The binder covers a patch of β-strands and an adjoining helix on a bacterial coenzyme Q-binding protein with a COQ10 START domain. This surface mixes charged side chains with hydrophobic ones. All structures and binding effects described here are computed, and none is measured.

Target sequence: MPHIAEKRRLPWSPEQMFDLVADVRRYPEFLPWVVATRIRSENESEMIADMLVGFSALKEKFTSRVRFDRPRGIVVEYLDGPLRKLENNWAFAPDGEGGCIVDFQVDFAFRNVIFEKLAGQYLDSAFRKMVAAFETRAEALYGSSRSSATSVA

Starting binder, a 94-residue minibinder: DEEYYNRPFVEGDVEKDGYVYNVLVVYDPKKKKPELFSLKGRKKDEKDYEPIPVKPKDAKVTLDGDEVTVKAKADGKKYDLKFKVPKKFVDKVR

This is the structural model for those sequences.
């Protein structure tokens, strides 16, 4: 059963990183494998969202319940899609210097061996690139905010 | 209520000839037209869908009012599938 874990220290605050990851509606702007998203429902603590994922051979829809605990974490519950199961968690902890330690974990199981052979490399690659993709996006969005944060009285 | 981001998309299950087809259509804002994203089928009494691989050149998708029509060919079979879409999707694409 595949398990992917990545922990990375980034210069932006837990609040900034939480808000970036929680903004599912923007994922198609910077995650190349995400074709489209649709928010079915949303409140302060929870969102139900659809995500269309497209690689060359893989075209699938995932439906998830996303639970928020701002700014500490995001728990993603798999409701429907091509996998047998999927569990995904994000944690955002202060690094003690105004930045964030981002902890990304995914556990998933393929529906069968045939699907694993067809889609496994694409899904594994996408999950392993998640934190790096969000880091690149954060640099584009927040790069100048580091200067503002350090200079505020 | 549902909100569409980047590319509006709609999904319908269409029952025809003892099968149920799951049809997923995305709108391409650059081409200003709907396109087939995926087509899947199952027998009516079965649970799991199986993908029906349709090449882009072998699919035509049209929207007329609130109805999407998908005409496609795959593996010697022809598909002519229609389903109703929400007003929000129609408003987003025209």
């Amino acid at each position: 059963m595949p398990h992917i874990a990545e922990k990375r220290r980034l210069p932006w605050s837990p609040e900034q990183m939480f808000d970036l990851v929680a903004d599912v509606r923007r994922y198609p702007e910077f995650l190349p494998w995400v074709v489209a998203t649709r928010i079915r429902s949303e409140n302060e603590s929870e969102m139900i969202a659809d995500m269309l994922v497209g690689f060359s051979a893989l075209k699938e829809k995932f439906t998830s319940r996303v639970r928020f605990d701002r700014p500490r974490g995001i728990v993603v519950e798999y409701l429907d899609g091509p996998l047998r199961k999927l569990e995904n968690n994000w944690a955002f902890a202060p690094d003690g210097e105004g930045g964030c330690i981002v902890d990304f974990q995914v556990d998933f199981a393929f529906r069968n061996v045939i699907f694993e052979k067809l889609a496994g490399q694409y899904l594994d690659s996408a999950f392993r690139k998640m934190v790096a993709a969000f880091e690149t996006r954060a640099e584009a969005l927040y790069g100048s905010s580091r200067s503002s944060a350090t200079s505020v009285a | 209520d549902e909100e569409y981001y980047n590319r509006p998309f709609v999904e319908g299950d269409v029952e025809k000839d003892g099968y149920v087809y799951n049809v997923l259509v995305v709108y391409d804002p650059k081409k200003k037209k709907p396109e087939l994203f995926s087509l899947k089928g199952r027998k009516k009494d079965e649970k799991d869908y199986e993908p029906i691989p349709v090449k882009p050149k072998d699919a035509k998708v049209t929207l007329d009012g609130d109805e999407v029509t998908v005409k496609a060919k795959a593996d010697g079979k022809k598909y002519d599938l229609k389903f109703k879409v929400p007003k929000k999707f129609v408003d987003k694409v025209r």

Each variant edits the template, the best binder so far, and is compared with it.

## Variant 1: R7→V + L24→A

Binder loop residue R7 grazes target V35 and A36, while strand residue L24 packs against target L52 and K61. Computed binding goes down sharply. V7 keeps the light contact, but A24 has no stable partner, so lost packing is the likelier cause.

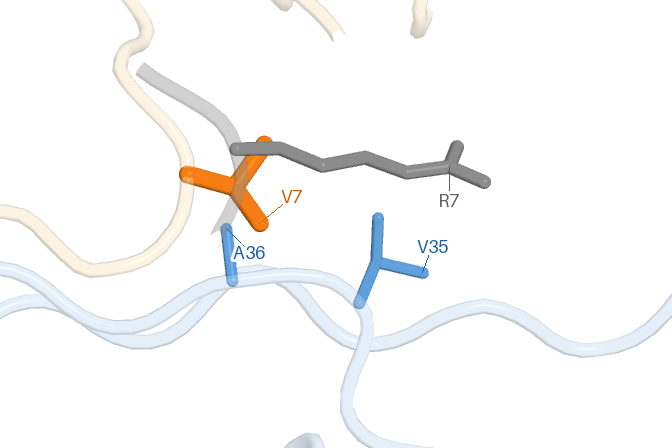
R7→V beside target V35 and A36, with the old side chain gray, the new one orange and target residues blue. Throughout, dashed lines are the polar contacts of just the one model drawn; the text follows the consensus of the predictions, so the two can differ.

## Variant 2: E3→M + L24→F

E3, in the binder's first strand, forms a backbone hydrogen bond with target I39; L24 rests on target L52 and K61. The variant scores far below the template. Both contacts survive, although binder Y5 loses its backbone bond to target T37 and binder N6 bonds there instead. Disturbed strand pairing may contribute.

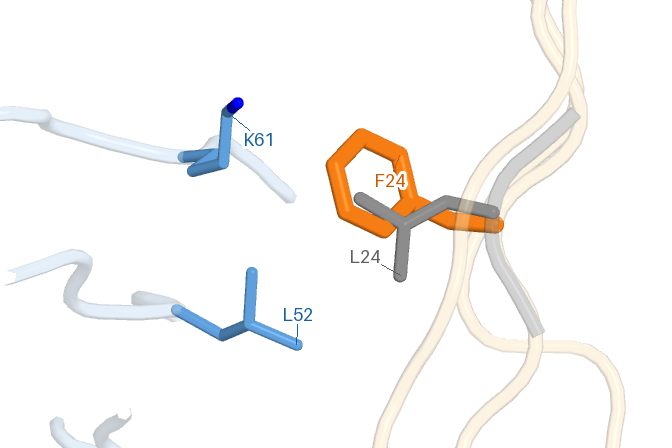
L24→F with target L52 and K61.

## Variant 3: R7→K + K33→R

R7 brushes target V35 and A36, and K33 has no lasting target contact. Computed binding is about unchanged. Both edits conserve charge and add no contacts. Binder Y5 loses contacts with target R25, T37 and I39 at no evident cost.

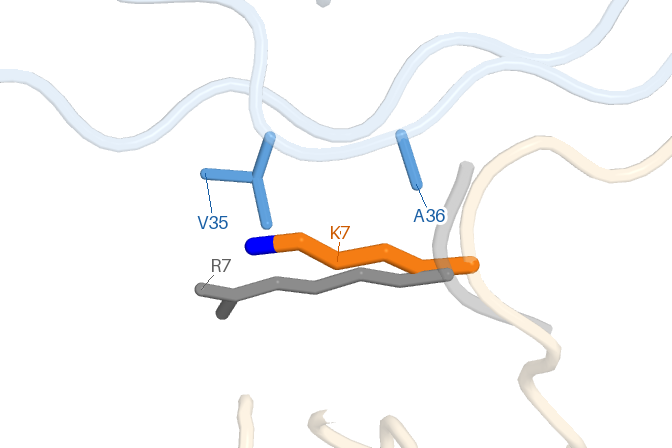
R7→K with target V35 and A36.

## Variant 4: E3→G + F9→Y + V10→D

E3 pairs with target I39. On the binder's second strand, F9 lies against target A36, T37, R38, D50 and L52, and V10 skims target R38. The variant underperforms badly in silico. No reliable pose emerges; glycine may loosen the first strand, but the edits cannot be separated.

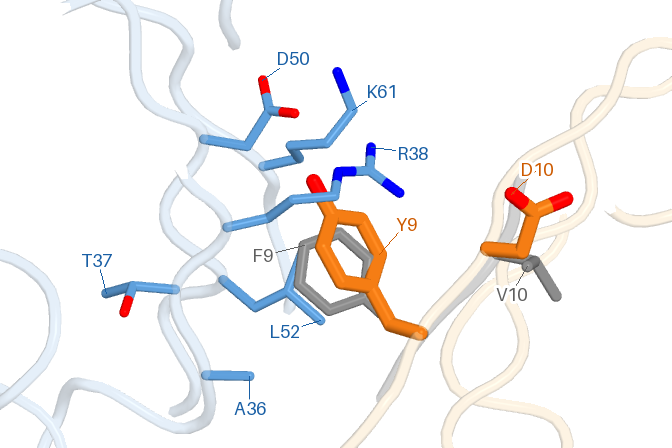
F9→Y + V10→D laid onto the template's pose, with target A36, T37, R38, D50 and L52.

## Variant 5: R7→K + V10→T

R7 lightly touches target V35 and A36, as V10 does target R38. The pair is predicted to strengthen binding and becomes the template. Both contacts stay light. Binder N6 gains a hydrogen bond to the target R25 backbone, while binder Y5 trades its R25 hydrogen bond and I39 packing for packing on target R26. Threonine suits exposed strands, which may help, but it is never tried alone.

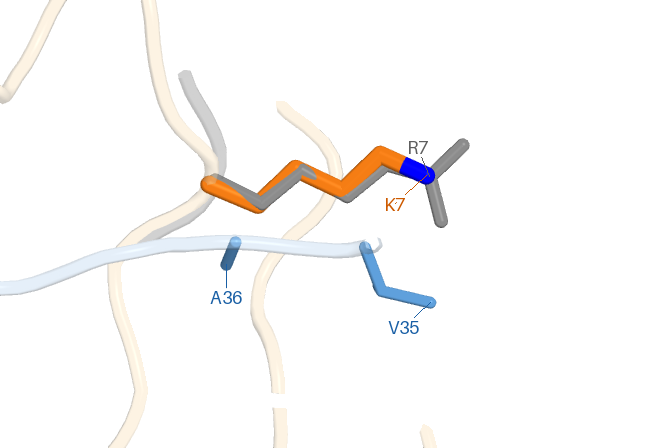
R7→K beside target V35 and A36.

## Variant 6: F9→P + K73→T + K88→D

F9 covers the target patch around A36, R38 and L52; neither lysine contacts the target steadily. This combination comes out far behind in the prediction. The pose shifts, P9 packs only on target R38, and binder E2, Y5 and N6 lose packing. The proline, the distant charge changes or both could be responsible.

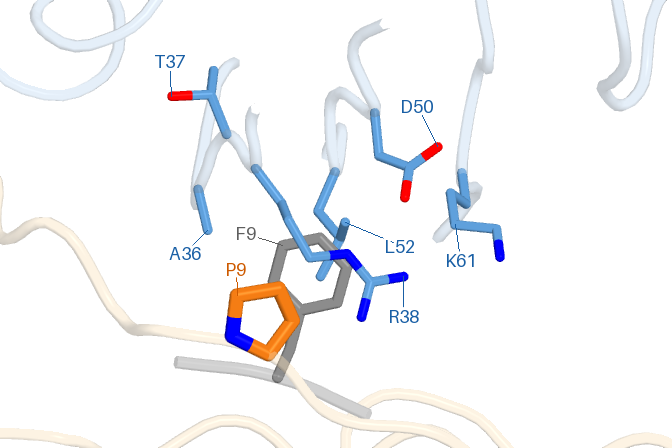
F9→P with target A36, T37, R38, D50 and L52.

## Variant 7: E2→V + N6→G

In binder loops, E2 packs on target R38, while N6 hydrogen-bonds to target R25 and T37 and leans on P28. The variant scores level with the template and is not kept. V2 still meets R38, but G6 gives up the asparagine's bonds. Apparently in compensation, binder K7 gains a backbone bond to target V35, and binder Y5 recovers its target R25 bond and I39 packing.

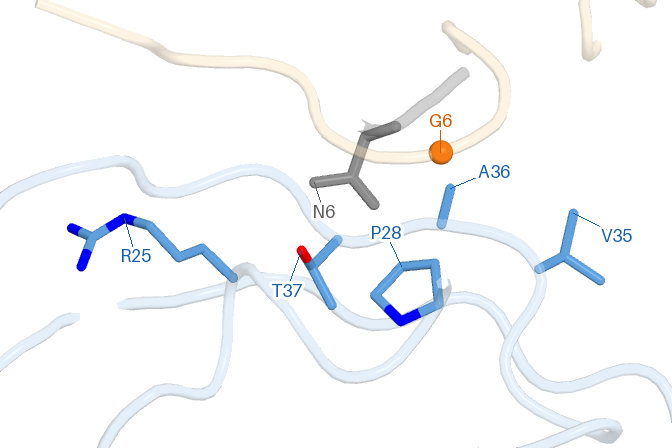
N6→G with target R25, P28, V35, A36 and T37.

## Variant 8: E2→V + N6→G + F9→P

E2 and F9 both pack on target R38, F9 also covers target A36 and L52, and N6 bonds to target R25 and T37. The variant outperforms the template in silico, and all three edits are carried forward. Variant 7's new contacts recur, and P9 packs on A36, R38 and L52 while keeping phenylalanine's backbone bond to R38.

Only P9 separates this design from variant 7, so it earns the credit in this setting. Flexible G6 may let the chain accommodate the rigid ring, an option variant 6 lacks.

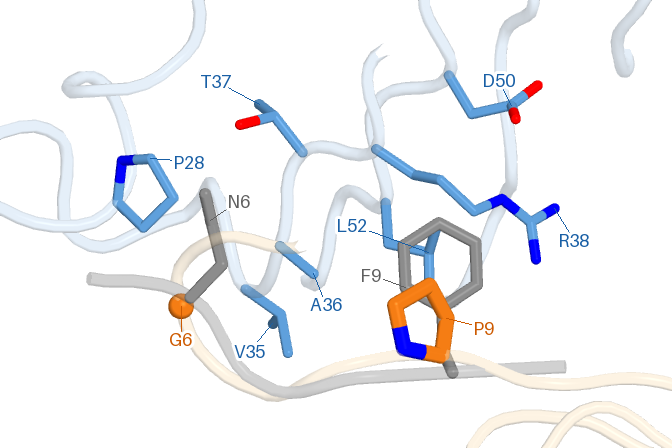
F9→P + N6→G with target P28, V35, A36, T37, R38 and L52.

## Variant 9: E3→D + Y4→H + K40→H

E3 now forms a salt bridge with target R25 besides pairing with I39. Y4 packs on target R38, and K40 bridges to target E60. Computed binding drops steeply, and the pose is uncertain. Shorter aspartate and mostly neutral H40 may compromise both salt bridges.

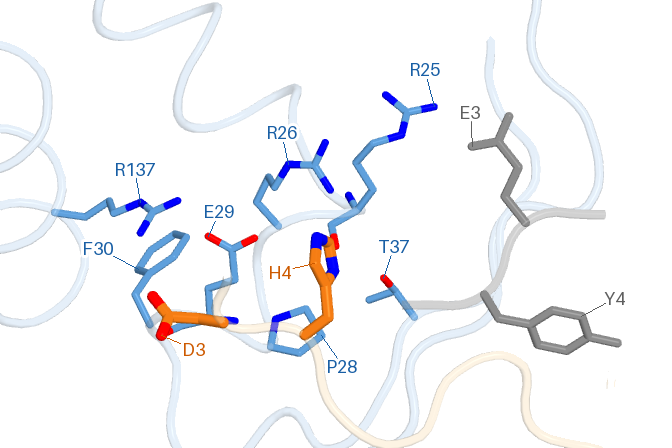
E3→D + Y4→H laid onto the template's pose, with target residues including R25, R26, P28 and T37.

## Variant 10: V2→I + G6→K

V2 rests on target R38, and G6 sits lightly against target P28, V35 and A36. These edits are predicted to weaken binding greatly. The binder cannot be placed confidently. Isoleucine is a modest change, so suspicion falls on lysine restricting or crowding the loop.

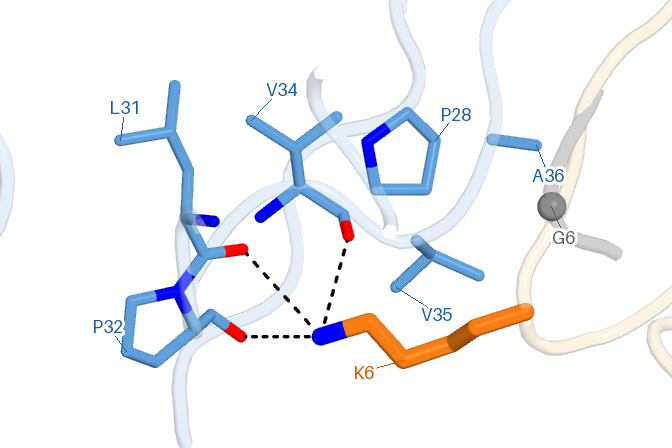
G6→K with target P28, L31, P32, V34, V35 and A36.

## Variant 11: V2→W + F37→M + K40→H

V2 contacts target R38. On the binder's fourth strand, F37 packs against target V35, L52, K59 and E60, and K40 pairs with E60. The variant falls far behind in the prediction, with no dependable pose. Added bulk, a lost aromatic ring and a lost charge are all plausible causes.

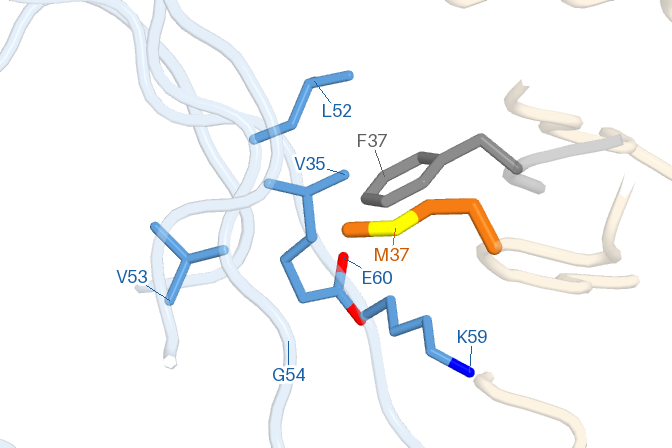
F37→M with target V35, L52, K59 and E60.

## Variant 12: D1→I + E3→Q + F37→Q

D1 grazes target I39 and R40, E3 bridges to target R25, and F37 covers target V35 and L52. The result scores well below the template, and its placement is unresolved. Glutamine cannot form the salt bridge and probably suits the hydrophobic patch poorly.

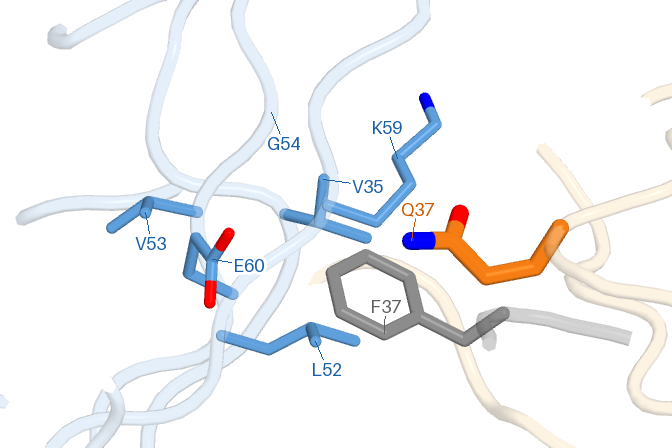
F37→Q with target V35, L52, K59 and E60.

## Variant 13: F37→V + K40→R

F37 spans target V35, L52, K59 and E60, and K40 bridges to E60. Computed binding goes down heavily. V37 no longer reaches V35, while R40 trades E60 for target D80 and approaches the like-charged target K61. Binder P9 also loses its backbone bond to target R38. New contacts elsewhere, including binder E35 with target K59, apparently cannot compensate.

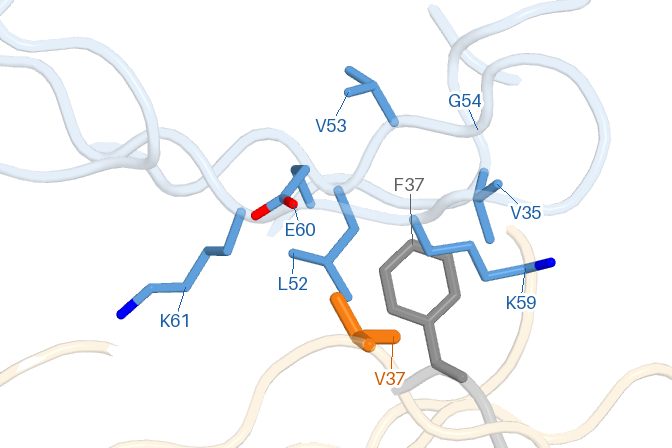
F37→V with target V35, L52, K59, E60 and K61.

## Variant 14: D1→Y + F37→L + K40→H

D1 lies loosely near target I39 and R40, F37 packs around target L52, and K40 pairs with target E60. In silico, the variant underperforms by a wide margin and finds no convincing pose. Leucine may not replace the ring's broad surface, though the lost charge or added tyrosine could also matter.

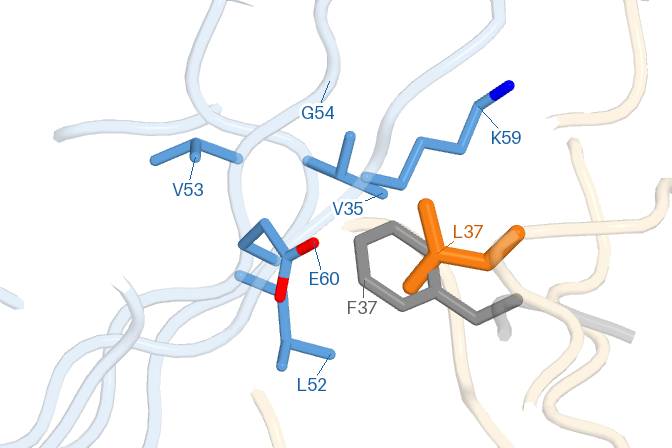
F37→L with target V35, L52, K59 and E60.

## Variant 15: Y5→A + E11→T

Y5 hydrogen-bonds to target R25, packs on R25 and I39, and pairs with the T37 backbone. E11 bridges to target R38 and K61. A large loss of binding is predicted. Neither replacement holds a contact, the pose shifts, and binder E3 loses target R25 and I39, suggesting that one or both original residues anchor the strands.

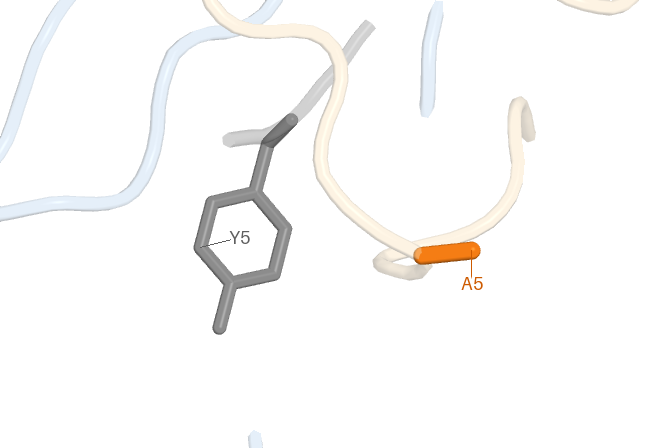
Y5→A with the old binder laid onto the new pose, where no target residue is close enough to draw.

## Variant 16: Y5→Q + E11→D

Y5 engages target R25, T37 and I39, while E11 links target R38 and K61. The variant scores far below the template and yields no trustworthy pose. Retaining polarity and charge seems insufficient without the ring or the longer reach.

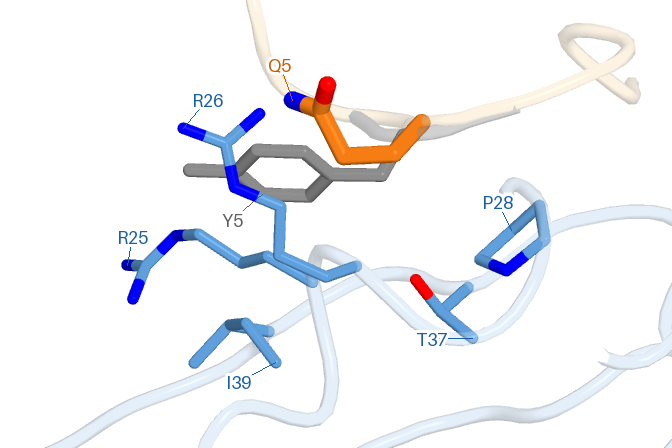
Y5→Q with target R25, R26, P28, T37 and I39.

## The best design and what the target favors

Variant 8 is the best design overall. It carries E2→V + N6→G + R7→K + F9→P + V10→T and is predicted to bind better than the start, with a confidently modelled interface.

Final sequence: DVEYYGKPPTEGDVEKDGYVYNVLVVYDPKKKKPELFSLKGRKKDEKDYEPIPVKPKDAKVTLDGDEVTVKAKADGKKYDLKFKVPKKFVDKVR

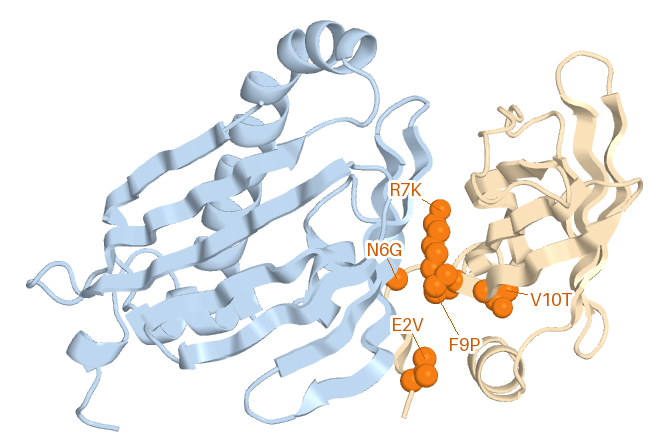
The final complex, with the target pale blue, the binder pale orange and side chains changed from the start as orange spheres.

The predictions favor backbone pairing of binder positions 3, 5 and 7 with target I39, T37 and V35. They favor tyrosine at binder position 5 against target R25 and I39, and proline at 9 over target A36, R38 and L52 when accompanied by V2 and G6. Binder L24 and F37 supply hydrophobic cover around target L52. Long charged side chains complete the interface: binder E3 with target R25, binder E11 with target R38 and K61, and binder K40 with target E60.

The predictions disfavor lysine at binder position 6, resizing L24, removing the rings of Y5 or F37, and altering those salt-bridging residues. Because these edits all come in combinations, their individual costs remain inferred.